Side-chain requirements of a minibinder against an Actinomycetaceae 8-oxo-dGTP diphosphatase

A surface that mixes nonpolar and charged groups poses a double problem: a binder must cover the former without stranding the latter away from water. The site considered here, on an 8-oxo-dGTP diphosphatase from Actinomycetaceae, is such a surface, with helices that present aliphatic, aromatic and charged side chains beside a loop of small and acidic residues. All structures are computed rather than measured, as is every judgement that a mutation strengthens, weakens or preserves binding.

The target sequence is: MKKLVVAAAFMRGEGAEAQVFAAARAYPQELRGLYELPGGKVEPGERPSDALVREIREELGCDIELGQPVLSKDEDGAWPVLGGRRMLVWLAHPIGSPQVGNGHLEARWVAASDLHKITWIEPDVPIVEAAFKLYVRGLDSFGACEGPAIY

The starting minibinder, of 85 residues, is: SLRIVFRIFYSYADQFISFQELASFVASVHKSYKEIKKLIEEGNLKEAQKKLKKLKKKIKKMAKKIKMSEKDYNLVMQDLKESLQ

This is the structural model for those sequences.
């Protein structure tokens, strides 16, 4: 199995004011200051959803409530990201206020119309766009999920 | 609050319009909507009607550009009407 990573798309707000949580990487130097969805690597024997809860607690000091997965069109539902890795992504809500730690320089809540005003880690861009599309549909549908969930 | 309007427009992203261009359009519609709501609340109904006509024309132009279905367009226009009442 290729090395698997997980990330959370924290979403808030409604309609055109919907925002995603974006965190600027502190390291490595070539990624410093580039924005990403927070998350990390899945460890051997760890469930991907458990990995996400653990990584967010470590990186942002908060618990999360997982929502719908943000599925790619690939069979595994994962997204290609840097280093030949595959990333599974969930919509999520932080329980409490996320606070960046040593892994990130800062974080921002960014509206869809403002995504171009920050510099993203390139593979995350289509994922963030998919998260916005799903979030607007999911909340307006009162939790209904279109398409299969990844388990 | 235009929830159906925004959901429908976002469903057309990356077909005949980039996500970025569509997100900018959605933000513009929302700004116009808030201006119209404020005018209605202030009793400036003639100016509100004028701005609403312009907004409907802008939505129709974008809907045509992205080849929005008649069904989706009718839902968009109905949500706009209901959101202003």

On the binder's first helix, F6 rests on target G15 and A16, Y10 on target V136, and R7 on target V136, R137 and D140. Binder R3 and D14 form salt bridges with target D140 and K133, respectively. On the second helix, F19 lies among target A112, E129, F132 and K133, while Q20 hydrogen-bonds to target H116. Each variant carries mutations made in the best binder so far, called the incumbent.

Due to V26A, H30G and K81E, the predicted interaction is essentially undisturbed, and the starting design remains the incumbent. On the second helix, alanine only grazes target A16, which valine had packed against, and glycine gives up the histidine's contacts with target A16 and E17. Position 81, on the fourth helix, has no lasting contact in either form. The lost loop contacts appear dispensable in this setting.

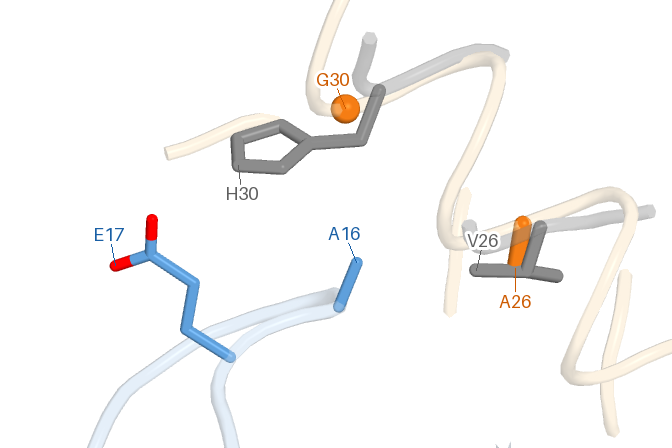
H30G and V26A beside target A16 and E17, with old side chains in gray, new ones in orange and target residues in blue. In every panel, a dashed line is a polar contact in that particular model; the discussion ignores those that don't recur across predictions.

With D14E, Q15N and Q20P, predicted binding suffers. The variant cannot be placed reliably on the target, so only the old contacts can guide interpretation. Proline cannot reproduce the hydrogen bond from Q20 to target H116 and tends to disrupt helices, although altering the salt bridge from D14 to target K133 may also contribute.

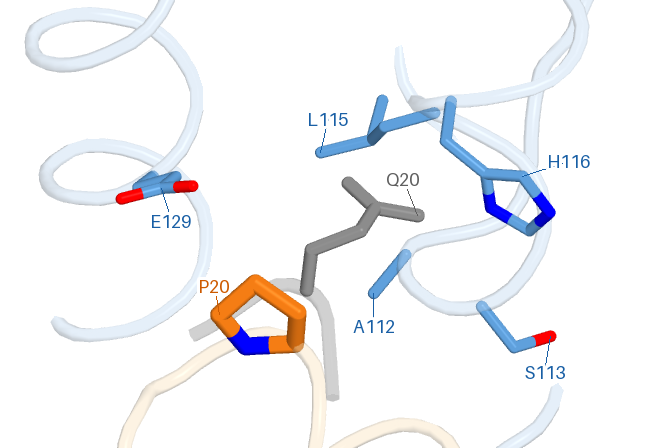
Q20P with target A112, S113, L115, H116 and E129.

For Q15N with V26A, modelled binding is steady, and neither mutation is retained. Binder position 15 makes no persistent contact as either amide, and A26 again only brushes target A16. The larger valine evidently adds little there.

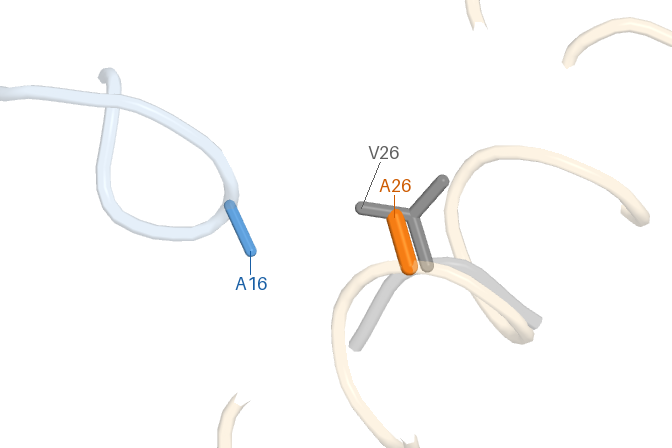
V26A next to target A16.

Computed binding strength for the Q20D and H30G variant seems lower than for the incumbent. No dependable bound arrangement emerges. Because H30G is tolerated in an earlier variant, suspicion falls on the aspartate, which is shorter than glutamine and may fail to reach target H116 while bringing negative charge toward target E129.

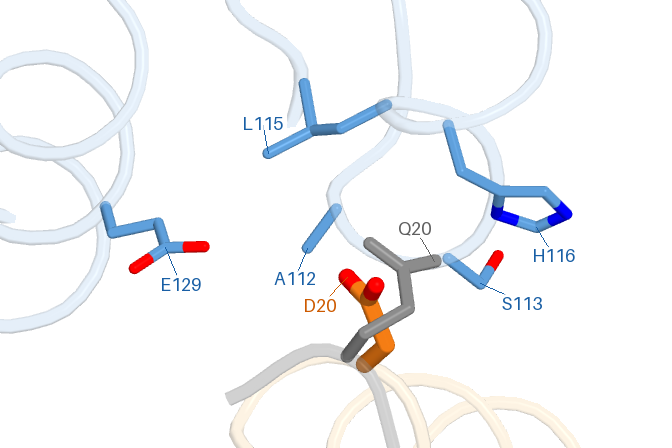
Q20D with target H116, E129 and neighbouring residues.

Carrying R7A and Y10H, the binder is predicted to interact more weakly than the incumbent, and its placement is uncertain. Both original side chains lie against target V136. Alanine removes the arginine's long stem, and histidine is smaller and more polar than tyrosine, so the pair plausibly leaves this nonpolar patch poorly covered.

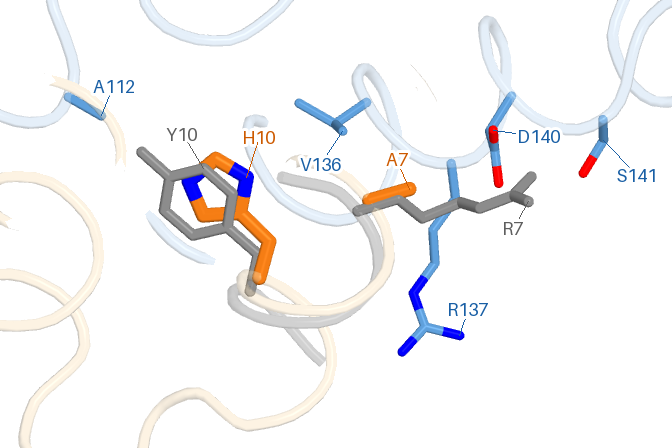
R7A and Y10H near target V136, R137 and D140.

Due to R7K, Q20E and H30G, the modelled interaction is undermined, with no well-defined complex. Lysine keeps the charge of R7 but lacks its flat guanidinium group, and glutamate keeps the length of Q20 but offers target H116 an acid instead of an amide. Either difference could matter, and the variant does not separate them.

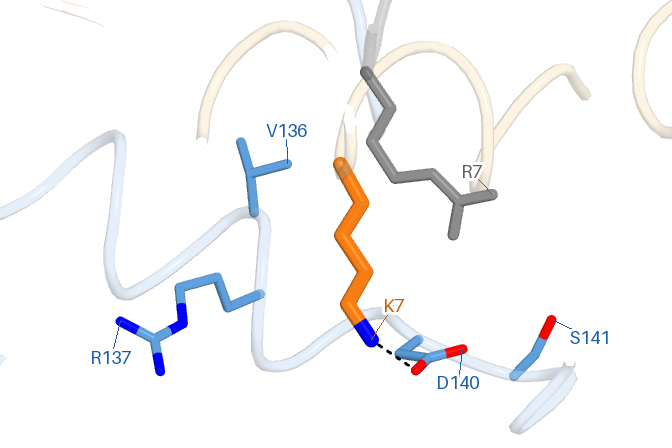
R7K with target V136, R137, D140 and S141.

With F6W and V26A, predicted binding improves greatly, and this variant becomes the incumbent. Tryptophan covers target G15 and A16 as phenylalanine did, and A26 now sits firmly against target A16. Elsewhere, binder A13 gains contact with target K133 and binder F19 with target L115, while binder D14 no longer lies close to the like-charged target E129. A broad ring may suit the exposed backbone of these small loop residues. The earlier neutrality of variants containing V26A points toward the tryptophan, but F6W is not tested alone.

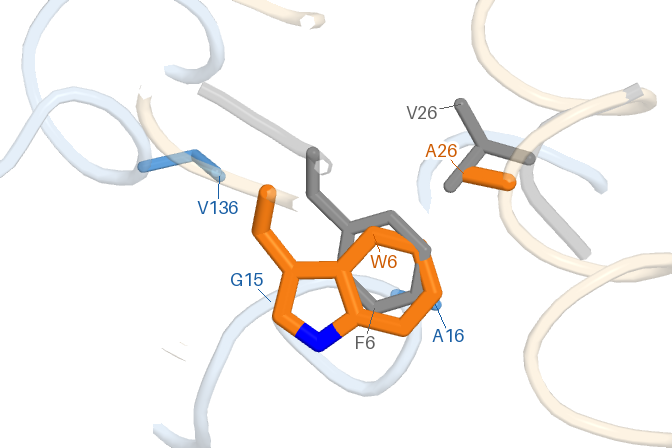
F6W and V26A with target G15, A16 and V136.

For W6F with Q20Y, expected binding is far lower, and the model settles on no reliable orientation. In the incumbent, Q20 hydrogen-bonds to both target H116 and the backbone of target S113. A bulky, rigid tyrosine is unlikely to reproduce that geometry, though its effect is confounded with the loss of tryptophan.

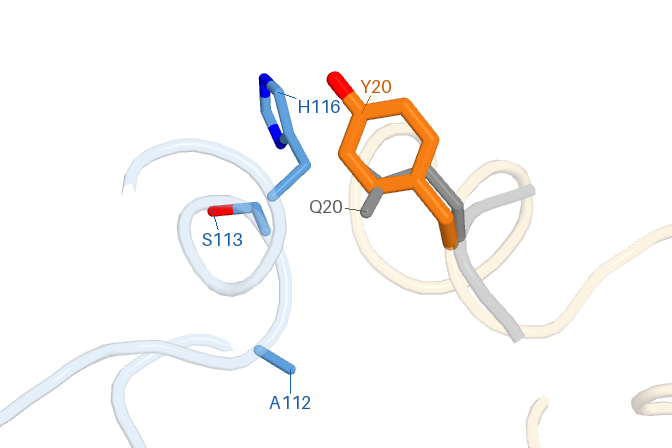
Q20Y beside target A112, S113 and H116.

Predicted binding strength for the A13L and F19Y variant seems far lower than for the incumbent, and its new contacts cannot be assigned. Binder A13 had lain against target K133, which also borders F19 together with target A112, L115, E129 and F132. Both mutations add bulk to this region, so crowding is a reasonable explanation, as is the cost of burying the tyrosine hydroxyl.

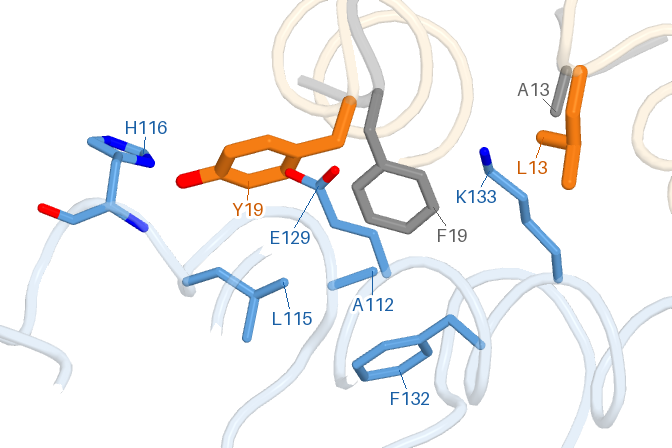
F19Y and A13L, laid onto the earlier design's pose, with target A112, L115, F132 and K133.

Carrying W6F, S24K and V76A, the binder forms a computed interaction far weaker than the incumbent's. F6 still covers target G15 and A16, position 24 still only skims target S113, and position 76 stays off the interface. However, binder F19 loses target L115, A26 loses target A16, and D14 again approaches target E129. This partial return to the starting arrangement suggests a change in how the whole binder sits.

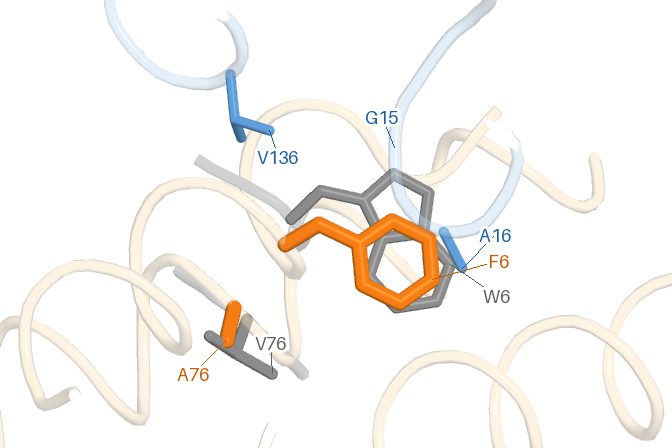
W6F and V76A, shown with target G15, A16 and V136.

Due to R7F, Y10F and A23G, the predicted interaction is severely undermined, leaving no trustworthy geometry. In the incumbent, R7 meets target R137, Y10 meets target F132 and V136, and A23 fits against target A112 and S113. Losing the flexible arginine, the tyrosine hydroxyl or the helix-stabilizing alanine methyl could each be costly.

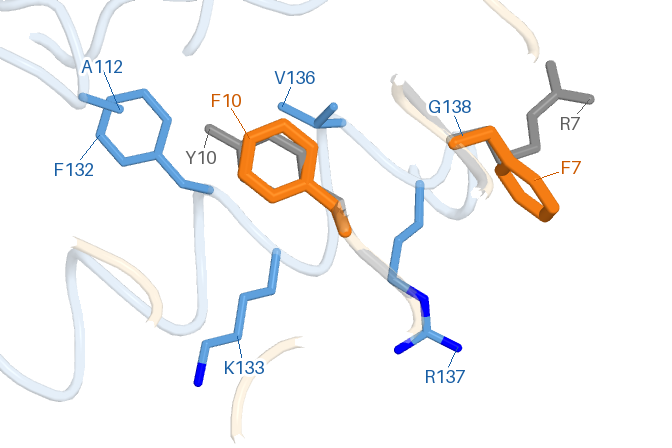
Y10F and R7F, laid onto the earlier design's pose, with target F132, V136 and R137.

With W6S and Y10L, modelled binding suffers heavily, and the binder has no clear position. The mutations remove the first helix's rings from target G15 and A16 and from target F132 and V136. Serine is probably too small to cover the loop, and branched leucine may be a poor substitute for a flat ring.

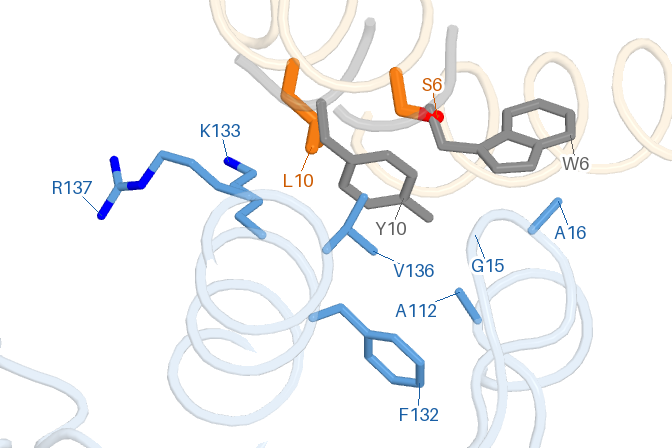
Y10L and W6S with target G15, A16, F132 and V136.

For W6F, I40K and M62Q, predicted binding is higher, and all three pass into a new incumbent. F6 keeps the contacts with target G15 and A16, while A26 loses its packing against target A16. Neither position 40, on the second helix, nor position 62, on the third, engages the target steadily before or after, so the contacts do not explain the gain. These polar replacements may act through the binder's own fold. Tryptophan is evidently not required, and W6F alone cannot be assumed to explain the earlier losses.

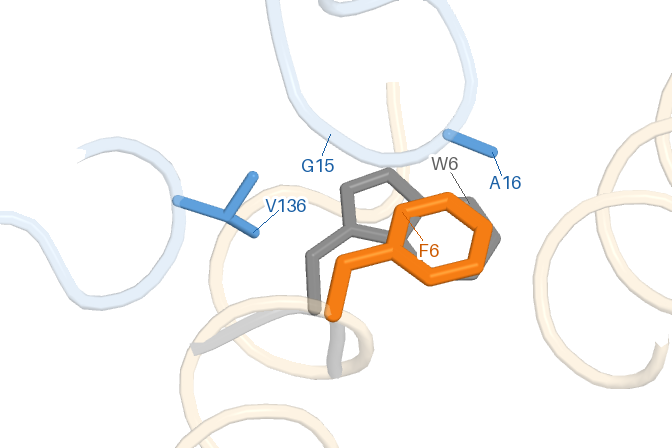
W6F with target G15, A16 and V136.

Computed binding strength for the Y10I and F19H variant seems far below the incumbent's, and the complex is poorly defined. Y10 had spanned target F132, V136 and R137, a reach that isoleucine probably lacks. Histidine at position 19 remains a ring, but its polar nitrogens may be ill suited to target A112, L115 and F132.

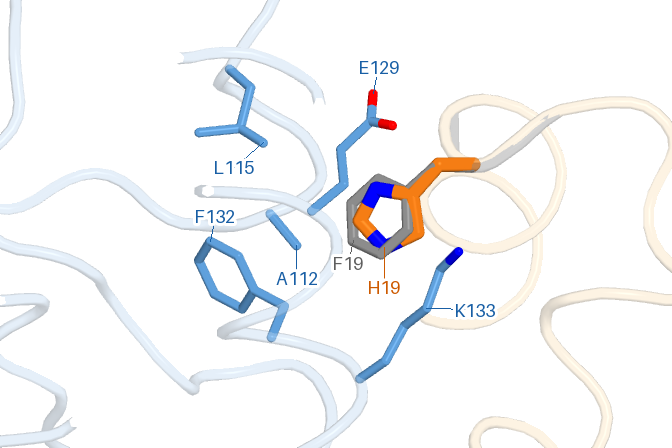
F19H, laid onto the earlier design's pose, among target A112, L115, E129, F132 and K133.

Carrying F6M, R7Q and H30V, the binder is expected to interact far more weakly than the incumbent. Methionine still meets target G15 and A16, but glutamine makes only glancing contact with target V136 and R137, whereas arginine had packed against the latter. Valine retains target A16 and loses target E17. A salt bridge from binder K34 to target E17 reappears, apparently without compensating for the reduced packing.

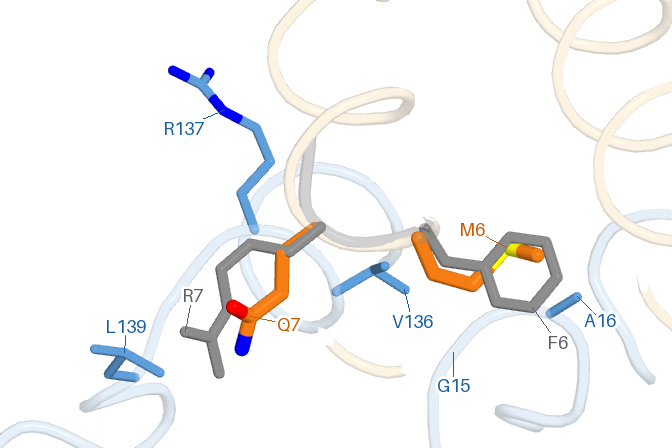
F6M and R7Q with target G15, A16, V136 and R137.

Due to Y10H, D14S and F19D, the modelled interaction is greatly undermined, and no credible placement results. Binder D14 had only a marginal contact with target K133, so the aromatic positions are the likelier cause. Aspartate at position 19 would put a charge against nonpolar target L115 and F132, close to the acidic target E129.

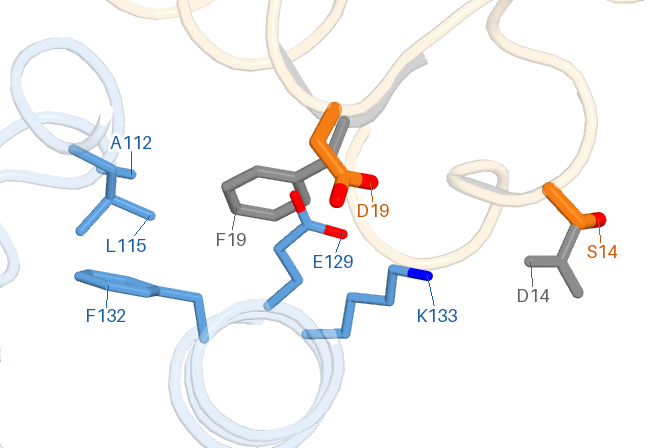
F19D and D14S, laid onto the earlier design's pose, with target L115, E129, F132 and K133.

The best design overall is the one produced by W6F, I40K and M62Q. It differs from the start by V26A, I40K and M62Q, and is predicted to bind far better, with a confidently modelled interface.

Its sequence is: SLRIVFRIFYSYADQFISFQELASFAASVHKSYKEIKKLKEEGNLKEAQKKLKKLKKKIKKQAKKIKMSEKDYNLVMQDLKESLQ

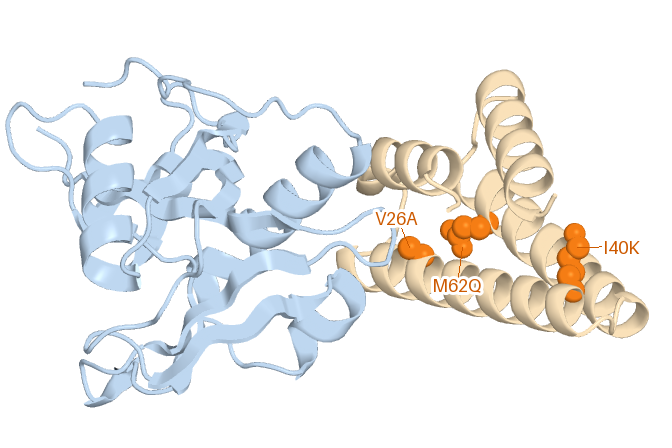
The final complex, with the target in pale blue, the binder in pale orange and side chains that differ from the start as orange spheres.

The predictions favor an interface carried by aromatic binder residues: phenylalanine at 19 against target A112, L115, E129, F132 and K133, tyrosine at 10 across target F132, V136 and R137, and phenylalanine or tryptophan at 6, depending on the background, over target G15 and A16. Around these they favor a neutral glutamine at 20 beside target H116, arginine at 7 along target R137, and alanines at 13 and 23 where the helices approach closely. Binder R3 supplies a salt bridge, in the final design with target E14. Positions 26 and 30 can tolerate small side chains, and polar residues at 40 and 62 accompany a gain away from the interface. Because the mutations come in groups, these assignments remain inferences. With that limit, the predictions argue against proline, acids or a bulky ring at 20, polar groups at 19, smaller side chains at 7 and 10, and removal of the ring at 6.